The surface this nanobody covers is a mostly helical patch on a MADF domain-containing protein from butterflies (Papilionoidea), where two separate stretches of the chain present a mix of hydrophobic and charged side chains. Every structure and binding outcome here comes from computational prediction, not measurement.

The target sequence is: MAKWSEDKTIKFVSEYVVHKCLWNFKNHLYKNKQARHSSYTAIKEAMDIPGLDVNAVITEIKNIRSTYSQEVKKINDSMKSGAGADSIYRPSVKWFDILHDVLRSVNLENRRRVIWYDFFLT

The starting nanobody is: QVQLVQSGGGLVQAGGSLRLSCAASVRTFILYRMGWYRQAPGKQRELVADIDLFGSTNYADSGKGRFTISRDNAKNTVYLQMNRLKPEDTAVYYCHAKHRIRSGDKAWGQGTQVTVSS

Co-folded model of the target and the binder:
């Protein structure tokens, strides 16, 4: 439950995605506690919000990831109806595309090309 | 693949102004470092200005104080405002985009001619 403006949330997600160890399970520092803590601290410092601490950064990341997953589910559910590209669900949160941009790269690298969202964006 | 479409440019008398625009065909524009380069006949392509995803700007000496780069993330567009133009500014101007995280995701615009007559 973020109290932040849309612009601050966009900034938060943009800062988050630069820290590969926080989301790329293939990154060699993904399990590294020191690297992850440094990344959380860097996000906190970049946001420069009074009262924001590392625990709050971690919590907000969890909230962002949860919302992202819910939006992906809505996209997937809308595709099951046999709808054309114009009726496929499109997330309204402005930061969705930012996070999806980096998370789909991990998916593409990891297994097979699953580009359902990108197909309808192009 | 990021595609960049430039607009603006043309013929202008010395002392005049032009505004170049470059629209990007990407939904994650905020993740791209944007820049303007120029190339005069017989010369190497050179940086004019760039702007990172966080808004920090960098200017080449040749246009410093006369040129301003800006970005509008809502419109997926980067601008170059060029004031007090000189004949030496005559060149083809190119927009450039580079993704901050995916190193191979980069593109050039088609180029636009700027001609400054004395």
């Amino acid at each position: 439950m973020a109290k932040w403006s849309e612009d601050k949330t966009i900034k938060f997600v943009s800062e988050y995605v630069v820290h590969k160890c926080l989301w790329n399970f293939k990154n060699h520092l993904y399990k590294n506690k020191q690297a992850r803590h440094s990344s959380y601290t860097a996000i906190k410092e970049a946001m420069d919000i009074p009262g924001l601490d590392v625990n709050a950064v971690i919590t907000e990341i969890k909230n962002i990831r949860s919302t992202y997953s819910q939006e992906v589910k809505k996209i997937n559910d809308s595709m099951k109806s046999g709808a054309g590209a114009d009726s496929i669900y499109r997330p309204s949160v402005k930061w969705f595309d930012i996070l999806h941009d980096v998370l789909r790269s991990v998916n593409l690298e990891n297994r097979r090309r699953v580009i359902w969202y990108d197909f309808f964006l192009t | 693949q990021v595609q960049l479409v430039q607009s603006g440019g043309g013929l202008v008398q010395a002392g005049g102004s032009l505004r170049l625009s470059c629209a990007a065909s990407v939904r994650t524009f905020i993740l791209y470092r944007m820049g303007w380069y120029r190339q005069a006949p017989g010369k190497q392509r050179e940086l004019v200005a760039d702007i990172d995803l966080f808004g920090s700007t960098n200017y080449a000496d040749s246009g410093k104080g006369r040129f301003t780069i800006s970005r509008d993330n809502a419109k997926n567009t980067v601008y170059l405002q060029m004031n007090r133009l000189k004949p030496e500014d005559t060149a083809v101007y190119y927009c450039h985009a580079k993704h901050r995280i995916r190193s191979g995701d980069k593109a050039w615009g088609q180029g636009t001619q700027v001609t400054v007559s004395s």

Numbering is sequential along each chain, not by an antibody scheme. The binder's R27, T28, I30 and L31 in CDR1 lie against the target's D97, I98, D101 and L121. Its F54 in CDR2 touches target E15, and its H99, I101 and R102 in CDR3 meet target V17, K20, D101 and V102. All changes are to the binder, whose starting sequence is the first running best.

With T28→H, predicted binding is reduced. The CDR1 threonine rests against target D97 and D101 and hydrogen-bonds to D101. Histidine's larger ring may be unable to reproduce that bond in this arrangement, though the design has no reliable pose to check.

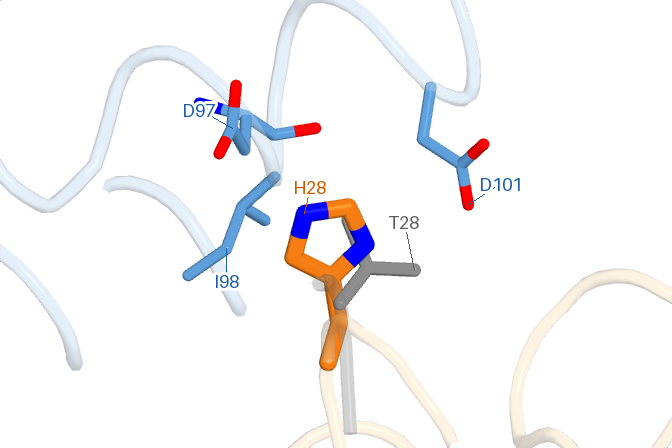
T28→H beside target D97, I98 and D101, with the old side chain gray, the new one orange and the target's residues blue. In every panel, a dashed line is a polar contact in that particular model; some don't hold up in repeat predictions, and the text doesn't count them.

I30→L lowers predicted affinity. Isoleucine in this CDR1 position leans on target I98, and with leucine the complex becomes uncertain. The two are equal in size and similarly hydrophobic, so where the side chain branches probably matters.

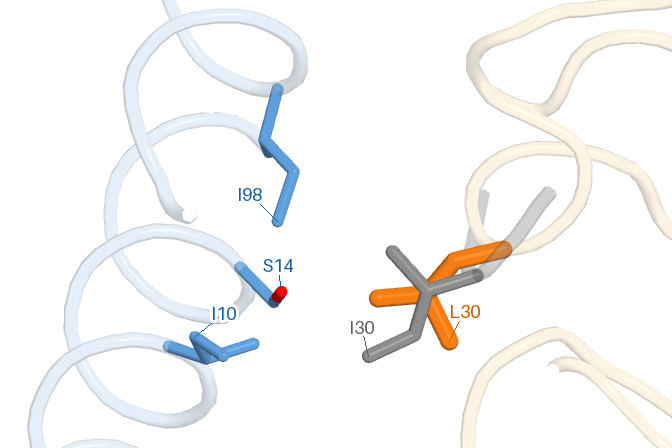
I30→L with target I10, S14 and I98.

R27→I/T28→N/R100→Q is less likely to bind, by the model, and has no dependable placement. In CDR1 it removes R27's salt bridge to target D97 and replaces the threonine bonded to D101. In CDR3 it swaps an arginine that only grazes target V18. No single change can be blamed.

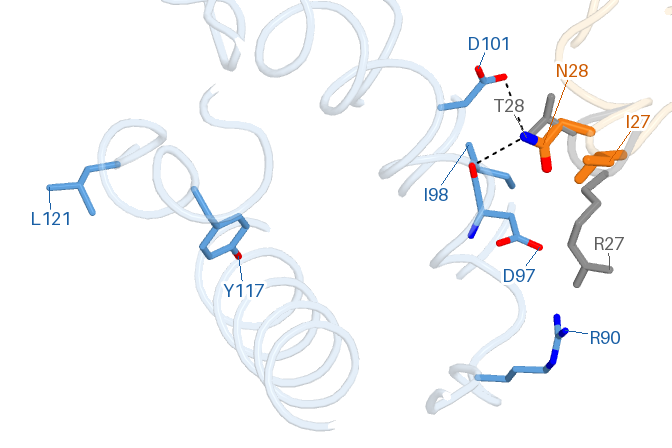
T28→N and R27→I near target D97, I98, D101 and L121.

Predicted affinity decreases with I101→L. This CDR3 isoleucine sits among target V17, K20 and V102, a largely hydrophobic spot if you count the lysine's carbon chain. Leucine leaves the pose unresolved, perhaps because it carries its bulk farther from the backbone.

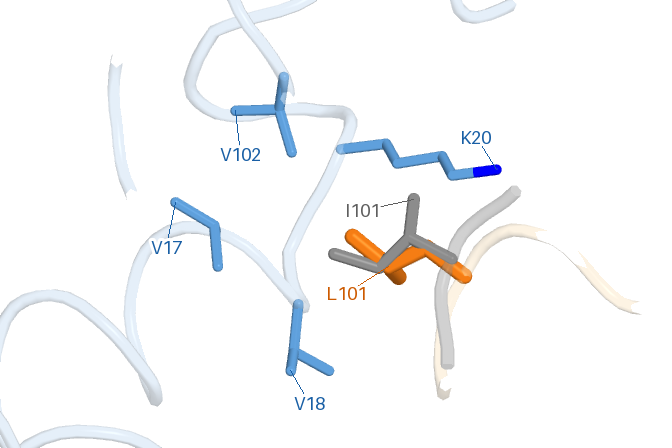
I101→L among target V17, V18, K20 and V102.

L31→M is predicted to weaken binding. The CDR1 leucine lies against target I98 and D101, whereas the methionine design cannot be positioned with confidence. A longer, more flexible side chain may fill that space less snugly than a compact, branched one.

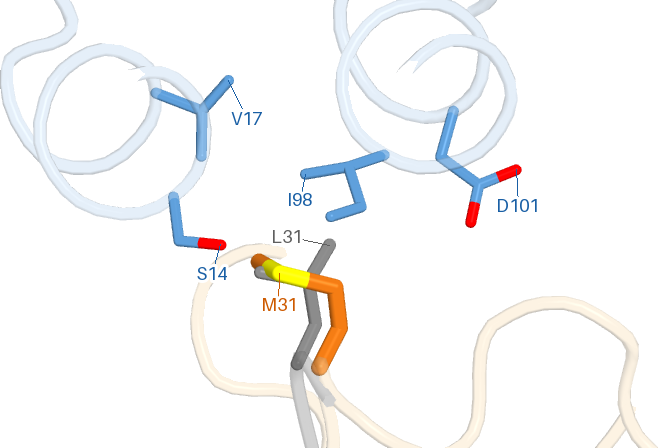
L31→M with target S14, V17, I98 and D101.

F54→L leaves predicted binding essentially unchanged. Leucine touches target E15 just as phenylalanine does, suggesting that this CDR2 contact needs no aromatic ring. The starting design remains the running best.

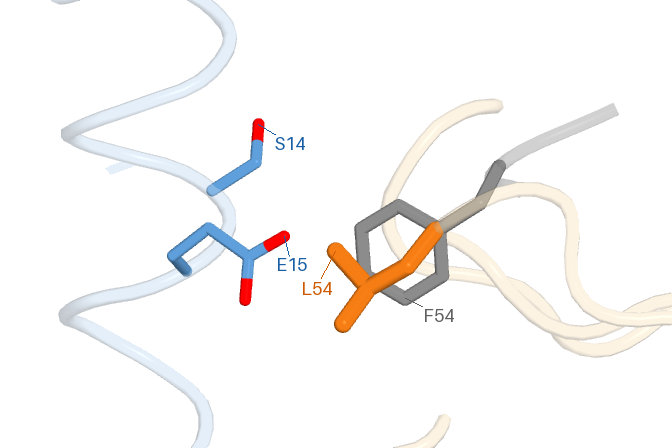
F54→L next to target S14 and E15.

For R100→Y, predicted affinity is lower. The arginine makes only glancing contact with target V18, and the tyrosine design gives no trustworthy pose, so the contacts do not explain the drop.

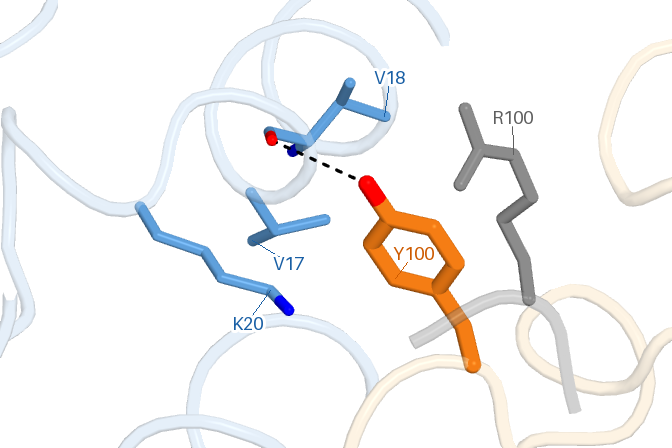
R100→Y near target V17, V18 and K20.

T28→P/I30→E/I101→S reduces predicted binding, and no convincing complex emerges. Proline lacks the hydroxyl that threonine offers target D101, glutamate brings a charge to the position facing I98, and serine offers little hydrophobic surface to V17 and V102. Any of these could contribute.

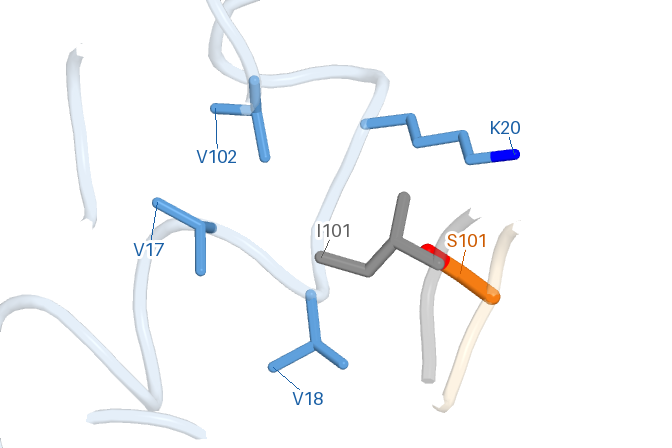
I101→S laid onto the earlier design's pose, with target V17, V18, K20 and V102.

I101→Y makes the nanobody less likely to bind, by the model. Its placement is unclear, but a rigid aromatic ring is plausibly too large for the space isoleucine occupies between target V17, K20 and V102.

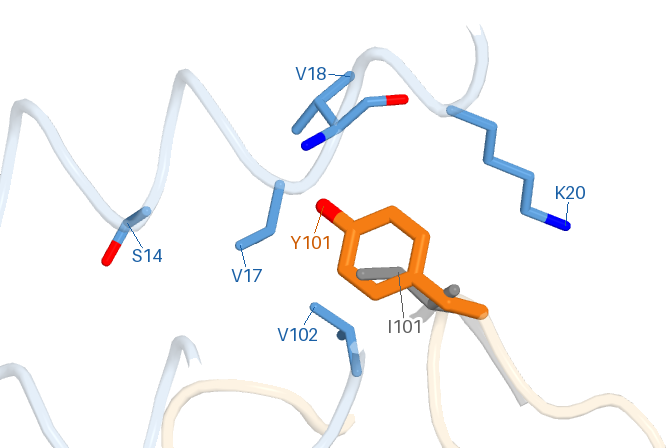
I101→Y among target S14, V17, V18, K20 and V102.

With R27→V, predicted affinity decreases. Arginine forms a salt bridge with target D97 and reaches L121. Valine is short and neutral, so losing the charge pair is a reasonable explanation, although the new pose is too uncertain to confirm it.

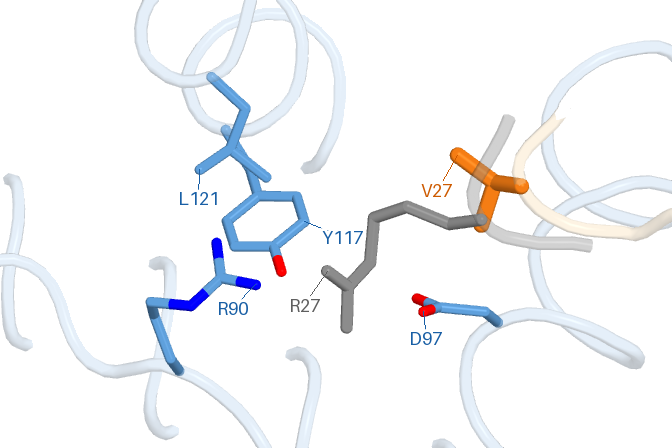
R27→V with target R90, D97, Y117 and L121.

R102→S is predicted to weaken binding and leaves no well-defined pose. This CDR3 arginine holds target D101 through both a salt bridge and a hydrogen bond to its backbone. It also sits near the target's positive R104, but relieving that repulsion apparently does not make up for giving up the grip on D101.

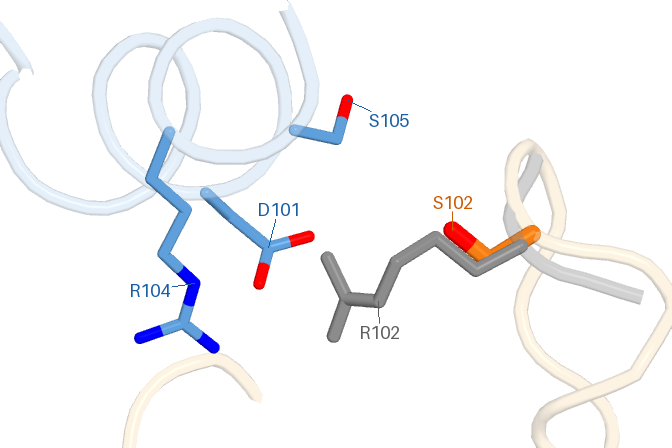
R102→S beside target D101, R104 and S105.

Predicted binding is improved by I101→V, which becomes the running best. Valine keeps the contacts with target K20 and V102, trades V17 for V18 and W23, and adds a backbone hydrogen bond to K20. It retains isoleucine's branching next to the backbone with one carbon fewer, which probably lets CDR3 settle closer to the target.

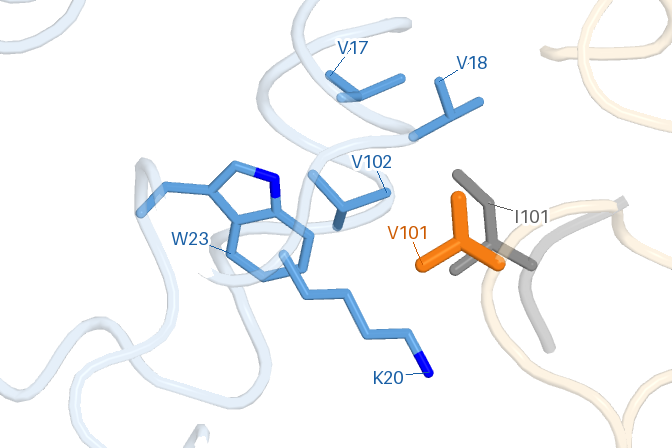
I101→V among target V17, V18, K20, W23 and V102.

T28→H, now on the valine design, sharply lowers predicted affinity. Threonine still touches target D97 and hydrogen-bonds to D101 in the running best, and replacing it again leaves the complex unresolved. The gain in CDR3 does not offset this change in CDR1.

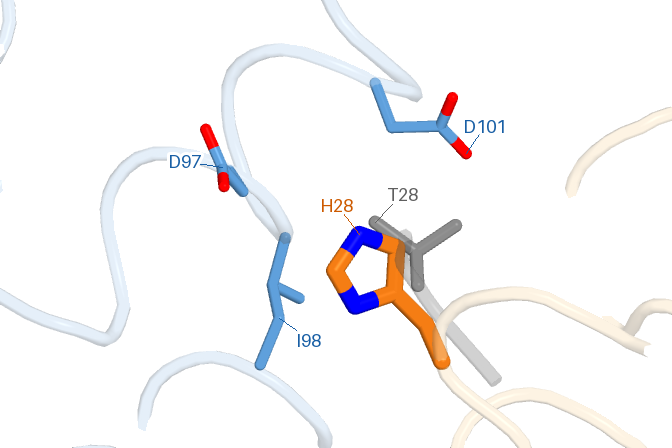
T28→H with target D97, I98 and D101.

V101→W is far less likely to bind, by the model. Valine nestles among target V18, K20, W23 and V102, while tryptophan yields no credible pose. Its double ring presumably needs much more room than is available.

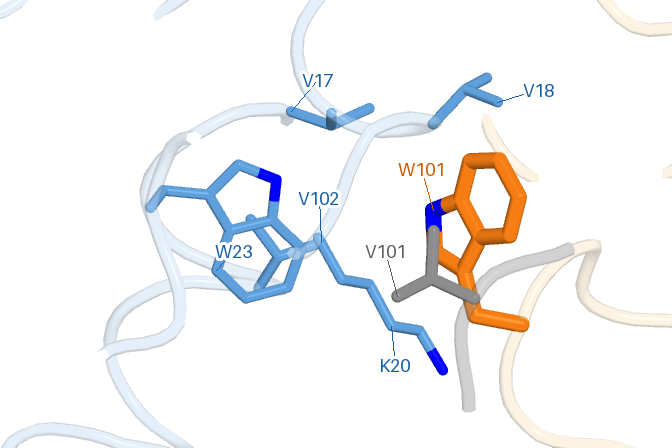
V101→W among target V17, V18, K20, W23 and V102.

With V101→F, predicted binding is greatly reduced, and the placement is again doubtful. Phenylalanine is hydrophobic and lacks tyrosine's hydroxyl, so the common problem for aromatic residues at this spot beside target K20 and V102 looks like bulk.

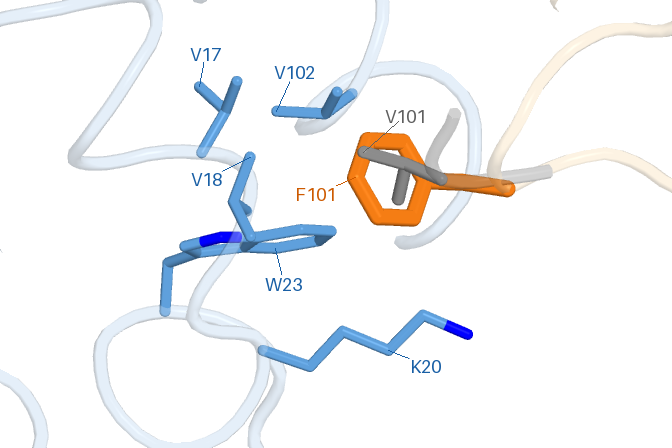
V101→F with target V17, V18, K20, W23 and V102.

I30→L on the valine design is predicted to weaken binding. Isoleucine's contact with target I98 again gives way to an uncertain complex. The same outcome in both backgrounds supports a preference for isoleucine's shape.

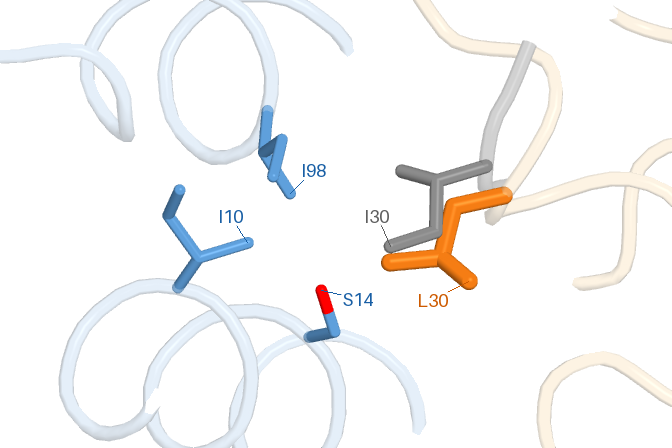
I30→L near target I10, S14 and I98.

For T28→H/F54→D/R100→A, predicted affinity is much higher, and this design becomes the running best. The nanobody shifts on the target. H28 lacks threonine's hydrogen bond to target D101 but lies against D97, I98 and D101. D54 touches target V18, where phenylalanine had covered K11, S14 and E15. A100 gives up arginine's contact with V18 and only brushes K20 and W23.

The shift reaches unchanged residues too. Binder I30 gains target S14, binder L31 gains target V17 and V102, and binder R102 is no longer close to target R104. Binder V101 loses its contact and backbone hydrogen bond with K20. The smaller side chains at 54 and 100 may permit a seating that accommodates histidine and draws CDR1 against the hydrophobic patch. Since histidine alone lowers predicted affinity and the other changes are not tested singly, the credit belongs to the combination.

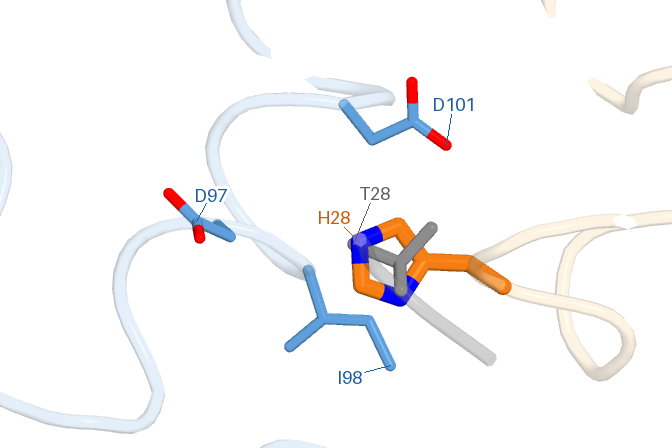
T28→H against target D97, I98 and D101.

D52→S causes a large decrease in predicted affinity. In the running best, this CDR2 aspartate forms a salt bridge with target K20, and the serine design cannot be placed reliably. The binder's own R33 is also near K20, so removing the negative charge may both break an attraction and leave a repulsion unbalanced.

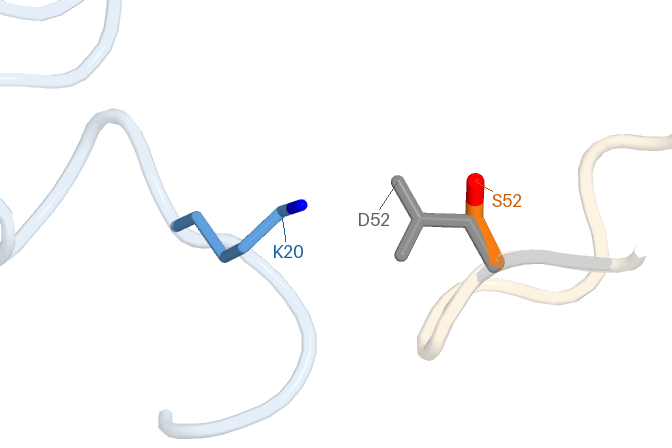
D52→S laid onto the earlier design's pose, with target K20.

Predicted binding is about the same with L31→I. Isoleucine touches target V17, I98, D101 and V102, as leucine does, and binder I30 picks up a contact with V17. Either branched shape seems to fit here, and the running best keeps leucine.

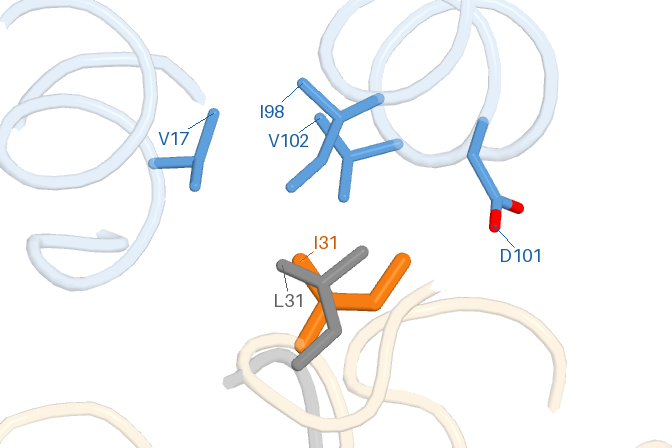
L31→I with target V17, I98, D101 and V102.

The best design overall therefore carries T28→H/F54→D/R100→A/I101→V. It is far more likely to bind than the starting nanobody, by the model, and its interface is predicted with confidence.

Its sequence is: QVQLVQSGGGLVQAGGSLRLSCAASVRHFILYRMGWYRQAPGKQRELVADIDLDGSTNYADSGKGRFTISRDNAKNTVYLQMNRLKPEDTAVYYCHAKHAVRSGDKAWGQGTQVTVSS

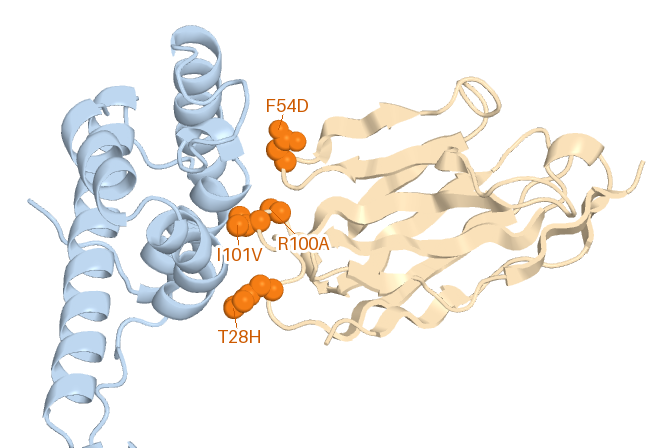
The whole final complex, with the target pale blue, the binder pale orange and the side chains that differ from the start as orange spheres.

For this target, the predictions favor branched hydrophobic side chains over the patch formed by its V17, V18, I98 and V102. That means isoleucine at binder position 30 and leucine or isoleucine at 31. At binder position 101 they favor a small valine, which ends up against target W23, V102, S105 and V106. Around that core they favor complementary charges: binder R27 for target D97, binder R102 for target D101, and binder D52 for target K20. Binder H99 also hydrogen-bonds to D101 and binder L53 touches V18 and K20, though neither is varied here.

The predictions argue against replacing those salt-bridging residues with short neutral ones, and against leucine at binder position 30, methionine at 31, tyrosine at 100, and leucine or aromatic rings at 101. Histidine at 28 is favored only together with aspartate at 54 and alanine at 100, so those changes are best carried as a set.